The site on this predicted bacterial N-acyltransferase of the GNAT family poses a mixed chemical problem. A helix rich in lysine, arginine and glutamate lies beside a small hydrophobic patch and the exposed backbone of the N-terminal segment, so a binder must cover nonpolar surface while accommodating charges of both signs.

Target sequence: MNIKITNTITTEEYLGLRQAVGWSVFPAEQAEGGLQNSHVICFRDNDKAVSLGRVIWDHGYSVLIADVIVAPEYQGKGLGRKLMEAIMEYIRSLLKPGYRIMISLMAAENKQGFYKKFGFIERPSDLFGPGMHQWIEY

Starting minibinder, 63 residues: GYYSAEEIEDLLKIAAFVYKNANKGKEISPEDLADYIIDFAARLGIENITDEEIREFAKRYLA

The predicted pose of the binder on its target:
């Protein structure tokens, strides 16, 4: 497989990848807002989007990694590792002298071991409580 | 560690892609790109590629 890497993905491709891995989808306008306000890394097999990651950065110390997806038919081929290498290298490129960046993510079920390979620390830990999330709706 | 030829090619493309994003709008020399990729490969512990091979990759990538 010859991977092509782009910084863009269409809203349709993005929502398609989420749906393919069984995740919720959003109205197109909301999804587009997320894509426009994050750094996108997309892997393509020819023209087909097969993997995605989004880096959400407020230009301070805080980065959130979101939408780490490998299309089901492309799983088990090392694409997840390559995607994380690209994501981590991009985040490393944001550092300047004196900067520190705290990187957060919400691991999918049973994926904590995968992310630990990239230096992530599972919470809760000795100094830190659990991650917290909720969904709210209109 | 030891990587397949396909894995090495993909990892070098990743490094080059990130470097170009960080230097968008600037002229990129093959030597500067190669230096970045050599450092990237060292950080990942890639043992089965030489600096010369990385320099050749950088020239191809920018051609």
């Amino acid at each position: 497989m010859n991977i092509k890497i782009t910084n863009t993905i269409t809203t349709e491709e993005y929502l398609g990848l989420r749906q393919a891995v069984g995740w919720s989808v959003f109205p197109a306008e909301q999804a587009e807002g997320g894509l426009q306000n994050s750094h996108v890394i997309c892997f393509r097999d020819n023209d087909k989007a097969v993997s995605l990651g989004r880096v959400i950065w407020d230009h301070g110390y805080s980065v959130l990694i979101a939408d780490v997806i490998v299309a089901p038919e492309y799983q088990g081929k090392g694409l997840g590792r390559k995607l994380m290498e690209a994501i981590m290298e991009y985040i490393r490129s944001l550092l300047k002298p004196g900067y520190r960046i705290m990187i957060s993510l919400m691991a999918a079920e049973n994926k904590q071991g995968f992310y630990k390979k990239f230096g992530f620390i599972e919470r809760p830990s000795d100094l830190f409580g659990p991650g917290m999330h909720q969904w709210i709706e209109y | 560690g030891y990587y397949s030829a396909e894995e090495i090619e993909d990892l070098l493309k990743i490094a080059a892609f990130v470097y170009k994003n960080a230097n968008k709008g600037k002229e990129i020399s093959p030597e500067d790109l190669a230096d970045y990729i050599i450092d990237f490969a060292a950080r990942l512990g890639i043992e089965n590629i030489t600096d010369e091979e990385i320099r050749e990759f950088a020239k191809r990538y920018l051609a």

All structures here are modelled, and every effect on binding is computed from them rather than measured.

In the starting design, which is the first lead, binder helix 1 sets Ile14 against target Ile5, Lys82 and Ala86, while binder Glu7 and Asp10 form salt bridges with target Arg81 and Lys82, respectively. Binder helix 2 gathers Tyr36, Phe40 and Arg43 around target Glu89.

## K13Y/R43D/L44A

With K13Y/R43D/L44A, the binder is predicted to bind far less avidly. In the lead, Lys13 hydrogen-bonds to target Asn2 and the Ile3 backbone, Arg43 pairs with target Glu89, and Leu44 rests on target Glu85. The mutant cannot be placed reliably. An aspartate facing Glu89 could turn attraction into repulsion, but the three effects cannot be separated.

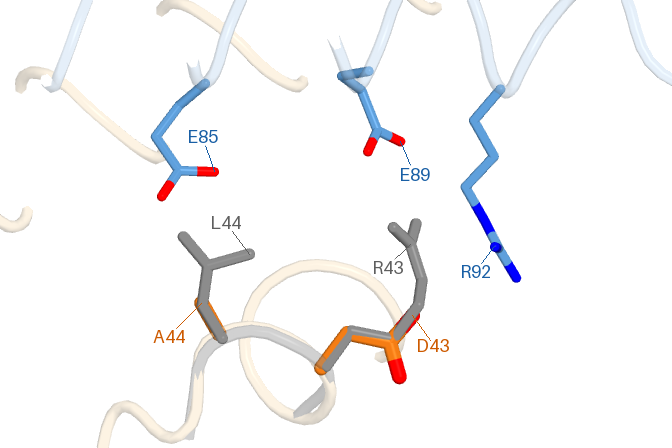
R43D and L44A laid onto the earlier pose near target Glu85, Glu89 and Arg92, with old side chains gray, new ones orange and target residues blue. Only one of the repeated predictions is pictured each time, with dashes for its possible hydrogen bonds; the discussion ignores those that don't recur across predictions.

## F40G

F40G is expected to impair binding severely. The binder's Phe40 ring lies against target Glu89, and with glycine no dependable complex emerges. Glycine removes the packing surface and also tends to destabilize helices, and either could account for the loss.

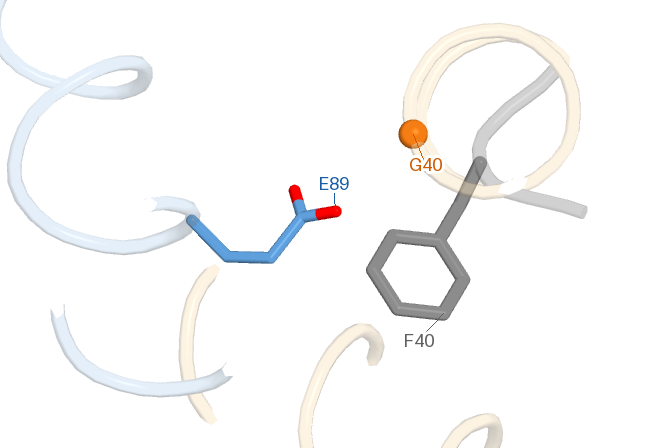
F40G beside target Glu89.

## Y2N/N21T/A22P

Versus the current lead, Y2N/N21T/A22P is predicted to be the weaker binder. Binder Tyr2 sits in a loop without a persistent target contact, Asn21 hydrogen-bonds to target Asn7, and Ala22 grazes target Ser93. The mutant's placement is uncertain. Proline is a plausible suspect because it interrupts helical hydrogen bonding, though this combination does not isolate it.

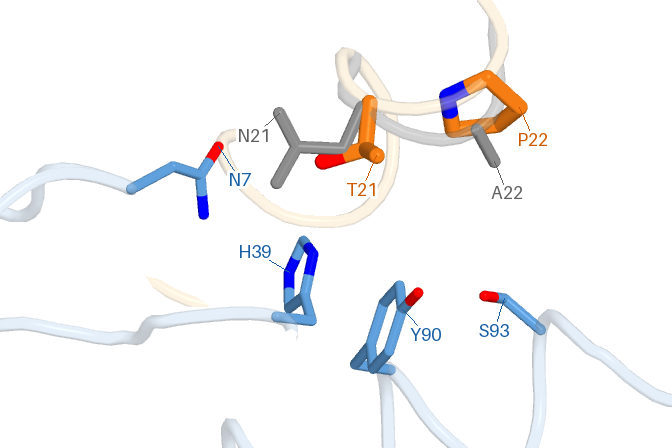
N21T and A22P with target Asn7, His39, Tyr90 and Ser93.

## K13S

K13S, when placed in the current lead, shifts predicted binding unfavorably. Serine is probably too short to reproduce the hydrogen bonds from binder Lys13 to target Asn2 and the Ile3 backbone, although the mutant yields no trustworthy geometry to confirm this.

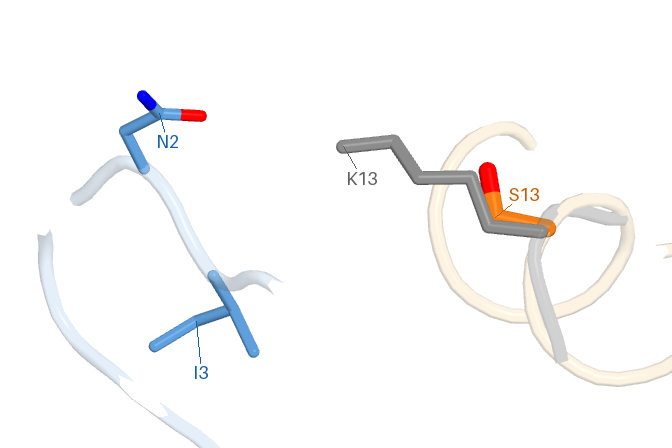
K13S next to target Asn2 and Ile3.

## N21T

When you put N21T alone into the binder, computed affinity holds about level. The threonine hydroxyl takes over asparagine's hydrogen bond to target Asn7. This suggests that the earlier loss with Y2N/N21T/A22P involves one or both of the other substitutions. The starting design remains the lead.

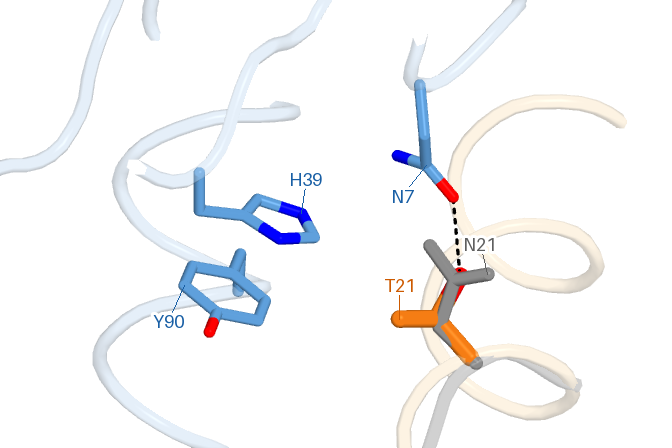
N21T among target Asn7, His39 and Tyr90.

## L11F/F17N/N21T

With L11F/F17N/N21T, the binder is expected to bind more avidly, and all three substitutions are carried forward. Where binder Leu11 only brushes target Arg81 and Glu85, Phe11 packs against target Lys82. Binder Asn17 gives up phenylalanine's packing against target Thr6 and Asn7, but keeps the Ile5 contact and hydrogen-bonds to Asn7. Binder Thr21 now leans on target Tyr90, and Glu6 gains packing against target Met1.

The Asn7 hydrogen bond thus moves by one helical turn, perhaps freeing threonine to pack. N21T is neutral alone, so the gain presumably needs at least one of its companions.

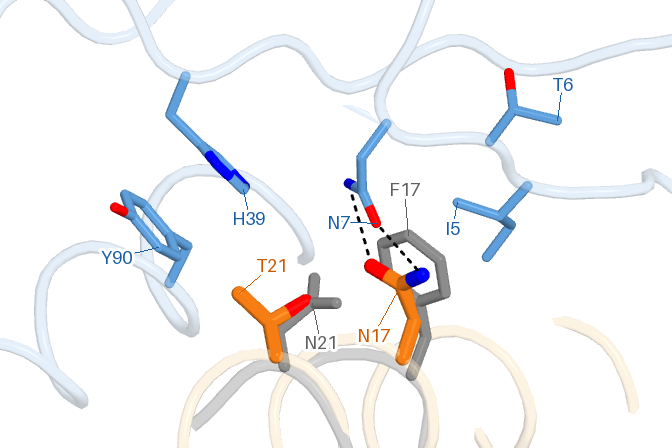
F17N and N21T with target Ile5, Thr6, Asn7, His39 and Tyr90.

## I14L

I14L is predicted to impair binding sharply. In the new lead, Ile14 nestles among target Ile5, Phe43, Lys82 and Ala86, whereas the mutant finds no well-defined position. Leucine has the same size and similar hydrophobicity but branches one carbon farther out, so the patch appears sensitive to shape.

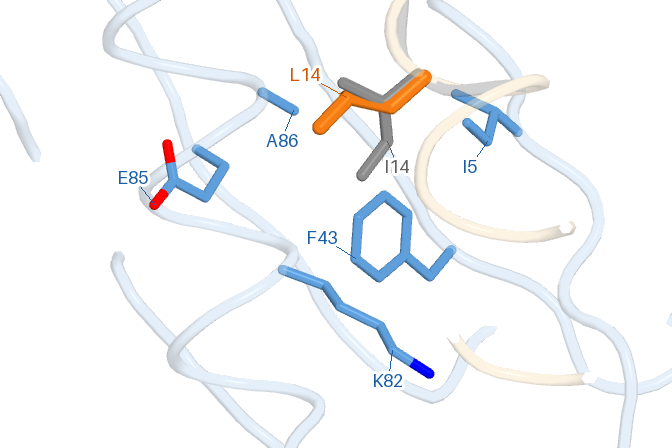
I14L laid onto the earlier pose amid target Ile5, Phe43, Lys82 and Ala86.

## R43H

Versus the current lead, R43H is modelled as much the weaker binder. Binder Arg43 forms a salt bridge with target Glu89 and lies against target Arg92 despite their like charges. Histidine is shorter and mostly neutral, so it probably forfeits the bridge, though its own contacts are unresolved.

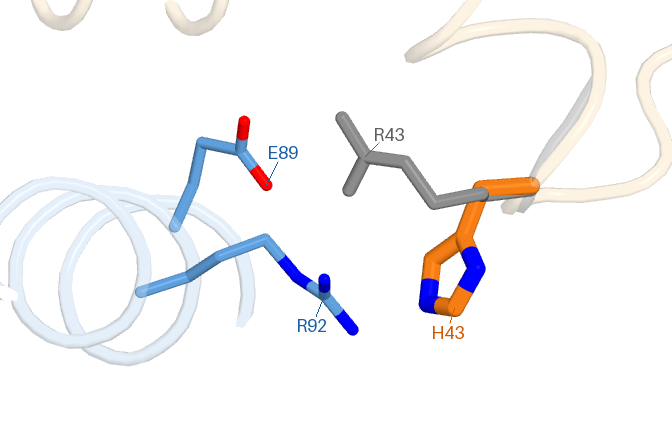
R43H overlaid on the earlier pose by target Glu89 and Arg92.

## F11D

F11D, placed in the current lead, shifts computed binding very unfavorably. Binder Phe11 packs against target Lys82, whose long hydrocarbon stem can suit an aromatic ring. Aspartate could in principle pair with the lysine, yet no convincing complex forms, suggesting that nonpolar bulk matters more than charge here.

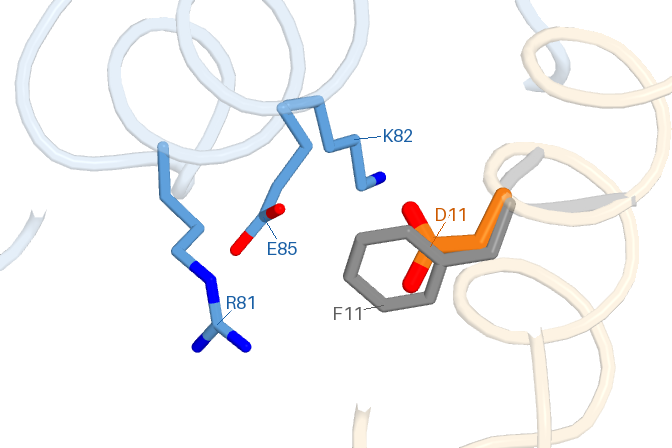
F11D overlaid on the earlier pose near target Arg81, Lys82 and Glu85.

## F40D

When you put F40D into the binder, predicted affinity falls steeply. The ring that covers target Glu89 is gone, and the binding mode becomes uncertain. Repulsion between carboxylates may contribute, but the glycine mutant suggests that losing the ring is damaging even without it.

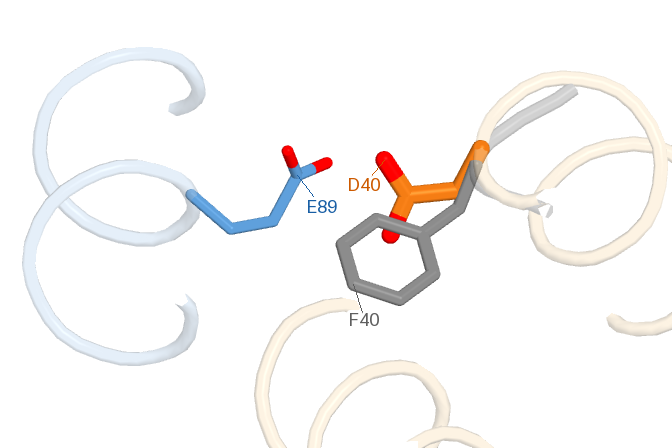
F40D laid onto the earlier pose beside target Glu89.

## N17T

With N17T, the binder is expected to bind much less avidly. Binder Asn17 both touches target Ile5 and hydrogen-bonds to target Asn7, while the mutant has no reliable placement. Threonine is polar too, but its shorter, branched side chain may not span both partners as asparagine and the original phenylalanine do.

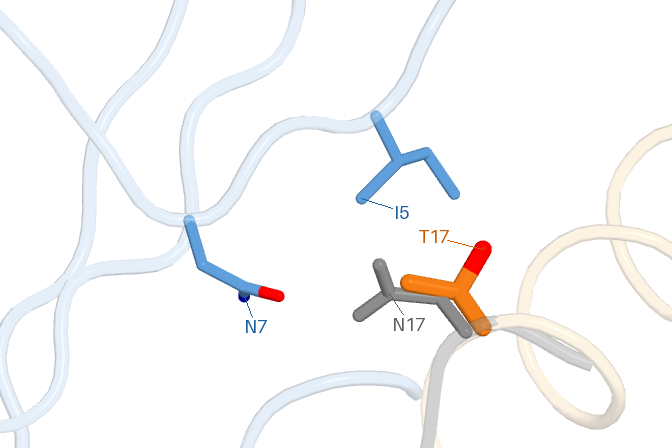
N17T with target Ile5 and Asn7.

## E6N

E6N is computed to impair binding greatly. Binder Glu6 lies against target Met1 and hydrogen-bonds to the backbone of Met1 and Asn2. Shorter and uncharged, asparagine may fail to hold this end of the target chain, though the mutant's model is too uncertain to show it.

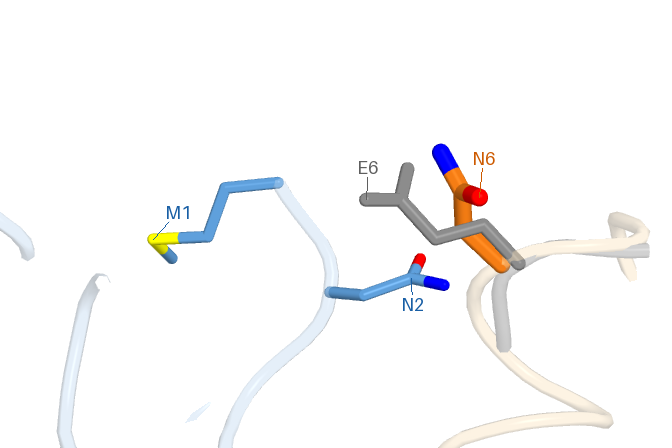
E6N overlaid on the earlier pose at target Met1 and Asn2.

## I14R

Versus the current lead, I14R is predicted to be by far the weaker binder. It brings a long, charged side chain to the spot where isoleucine meets target Ile5, Phe43, Lys82 and Ala86, and no clear docking results. Crowding, buried charge and repulsion from Lys82 are all plausible costs.

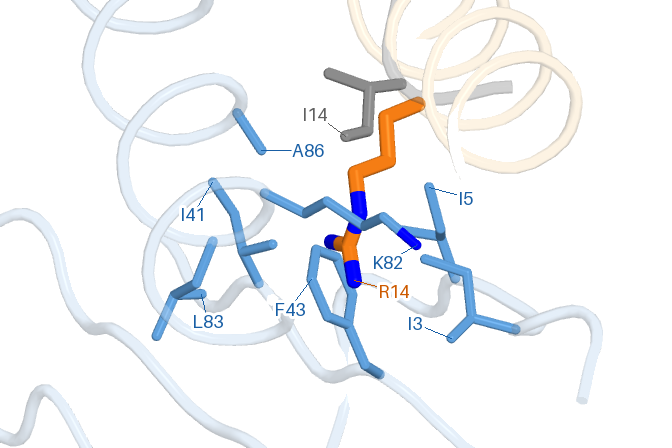
I14R laid onto the earlier pose among target Ile3, Ile5, Ile41, Phe43, Lys82, Leu83 and Ala86.

## K13S in the L11F/F17N/N21T background

K13S, placed in this lead, leaves predicted binding about where it was and is not adopted. Binder Lys13 hydrogen-bonds to the target Ile3 backbone, whereas serine merely skims target Ile5. In the starting design, where the same substitution is harmful, lysine also bonds to target Asn2, so there may now be less to lose.

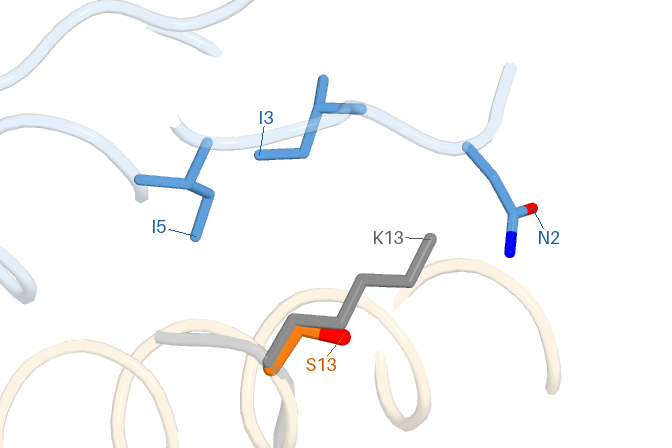
K13S with target Asn2, Ile3 and Ile5.

## F40S

When you put F40S into the binder, modelled affinity drops a long way. Serine offers little surface to replace the ring against target Glu89, and the complex is poorly defined. Since serine is uncharged, lost packing is the simplest explanation shared with glycine and aspartate.

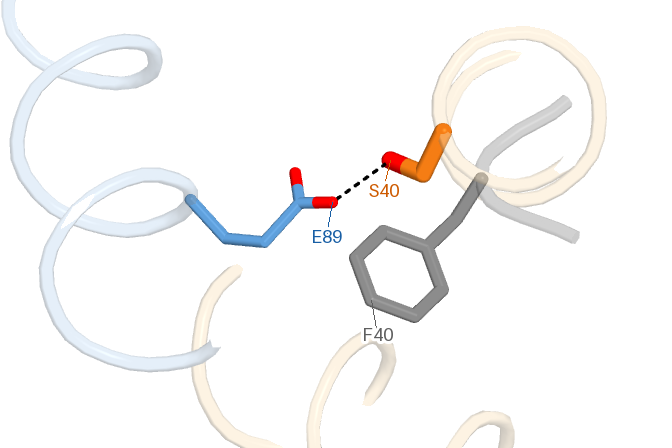
F40S facing target Glu89.

## E7D

With E7D, the binder is predicted to bind far more avidly, and this mutant becomes the lead. Binder Glu7, paired with target Arg81 at the start, makes only glancing contact with target Lys82 in the preceding lead. Asp7 packs against Lys82 and forms a salt bridge with it. The charge is unchanged, so the benefit probably comes from the shorter side chain positioning its carboxylate better.

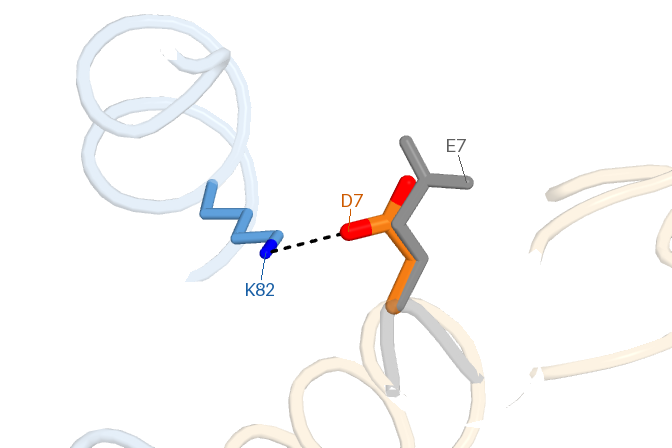
E7D beside target Lys82.

## K13E/N17M/R43A

K13E/N17M/R43A is expected to impair binding heavily. Glutamate cannot donate Lys13's hydrogen bond to the target Ile3 backbone, methionine lacks the amide that engages target Asn7, and alanine cannot pair with target Glu89. The mutant has no credible bound arrangement, and each substitution's share of the loss is unknown.

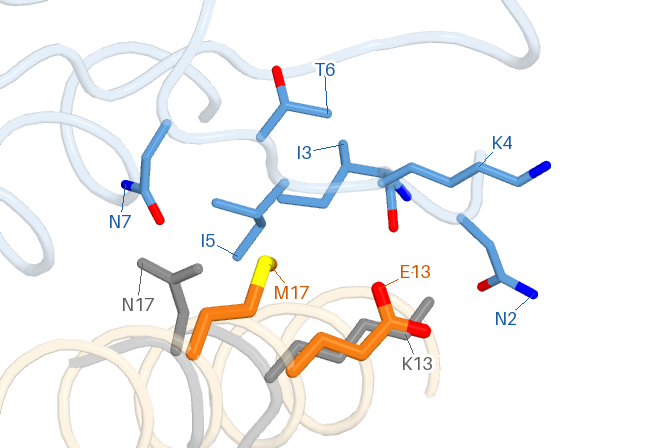
K13E and N17M laid onto the earlier pose along target Asn2 through Asn7.

## F40Y

Versus the current lead, F40Y is computed to be a much weaker binder. Tyrosine retains the ring that meets target Glu89 and adds only a hydroxyl, yet the binder's position becomes doubtful. The contacts do not explain this, although the hydroxyl may be crowded or buried without a partner.

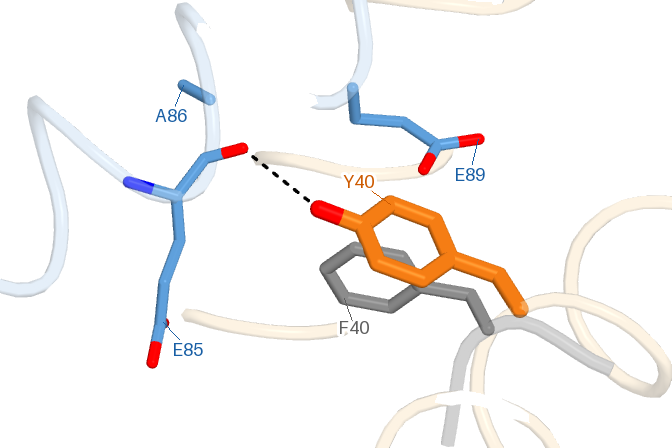
F40Y with target Glu85, Ala86 and Glu89.

## L44M

L44M, when placed in the current lead, shifts predicted binding favorably and is kept. Both leucine and methionine rest on target Glu85, while on the binder's other helix Thr21 gains packing against target His39. The flexible, unbranched methionine may let the binder settle differently, since the local contact alone does not account for the gain.

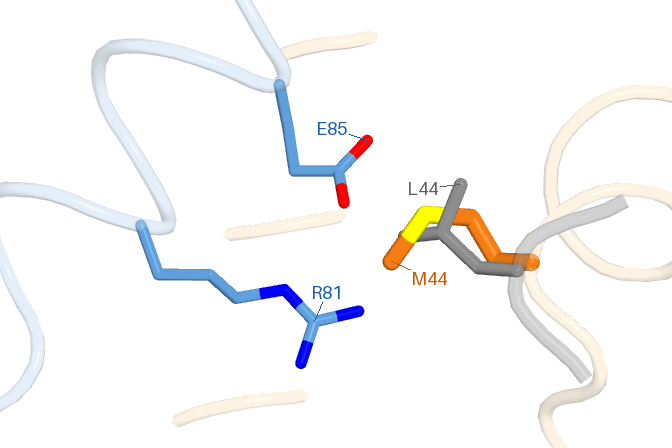
L44M near target Arg81 and Glu85.

## The resulting design

The best design is E7D/L11F/F17N/N21T/L44M. It is predicted to bind far better than the start, and its interface is modelled with confidence.

Final sequence: GYYSAEDIEDFLKIAANVYKTANKGKEISPEDLADYIIDFAARMGIENITDEEIREFAKRYLA

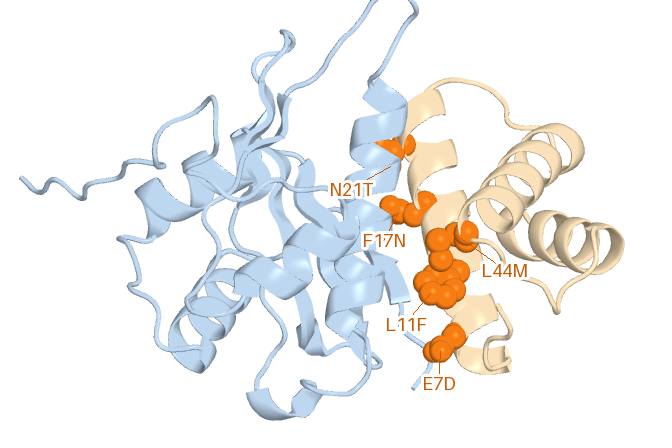
The whole final complex, with the target pale blue, the binder pale orange and side chains that differ from the start as orange spheres.

## What this target wants

On binder helix 1, the predictions favor isoleucine at position 14, fitted against target Ile5, Phe43, Lys82 and Ala86. They favor surrounding target Lys82 with short acids and nonpolar bulk, supplied by binder Asp7, Asp10 and Phe11. Along the target's N-terminal segment, they favor binder Glu6 for reaching the backbone and Asn17 for bridging target Ile5 and Asn7, with binder Thr21 against target His39 and Tyr90. The value of binder Lys13 depends on the background.

On binder helix 2, the favored arrangement encloses target Glu89 with Phe40, the long cation of Arg43 and the hydrogen-bonding Tyr36, and sets Met44 on target Glu85. Binder Asp10, Tyr36 and Val18, which touches target Glu89 and Tyr90, are never varied, so their roles rest on modelled contacts alone.

The predictions argue against small residues at binder position 40, an acid at 11 and arginine at 14. They also warn against assuming that a similar side chain is safe: I14L, N17T and F40Y are each very costly, while the equally modest E7D and L44M help, so length and shape appear to matter here as much as chemical class.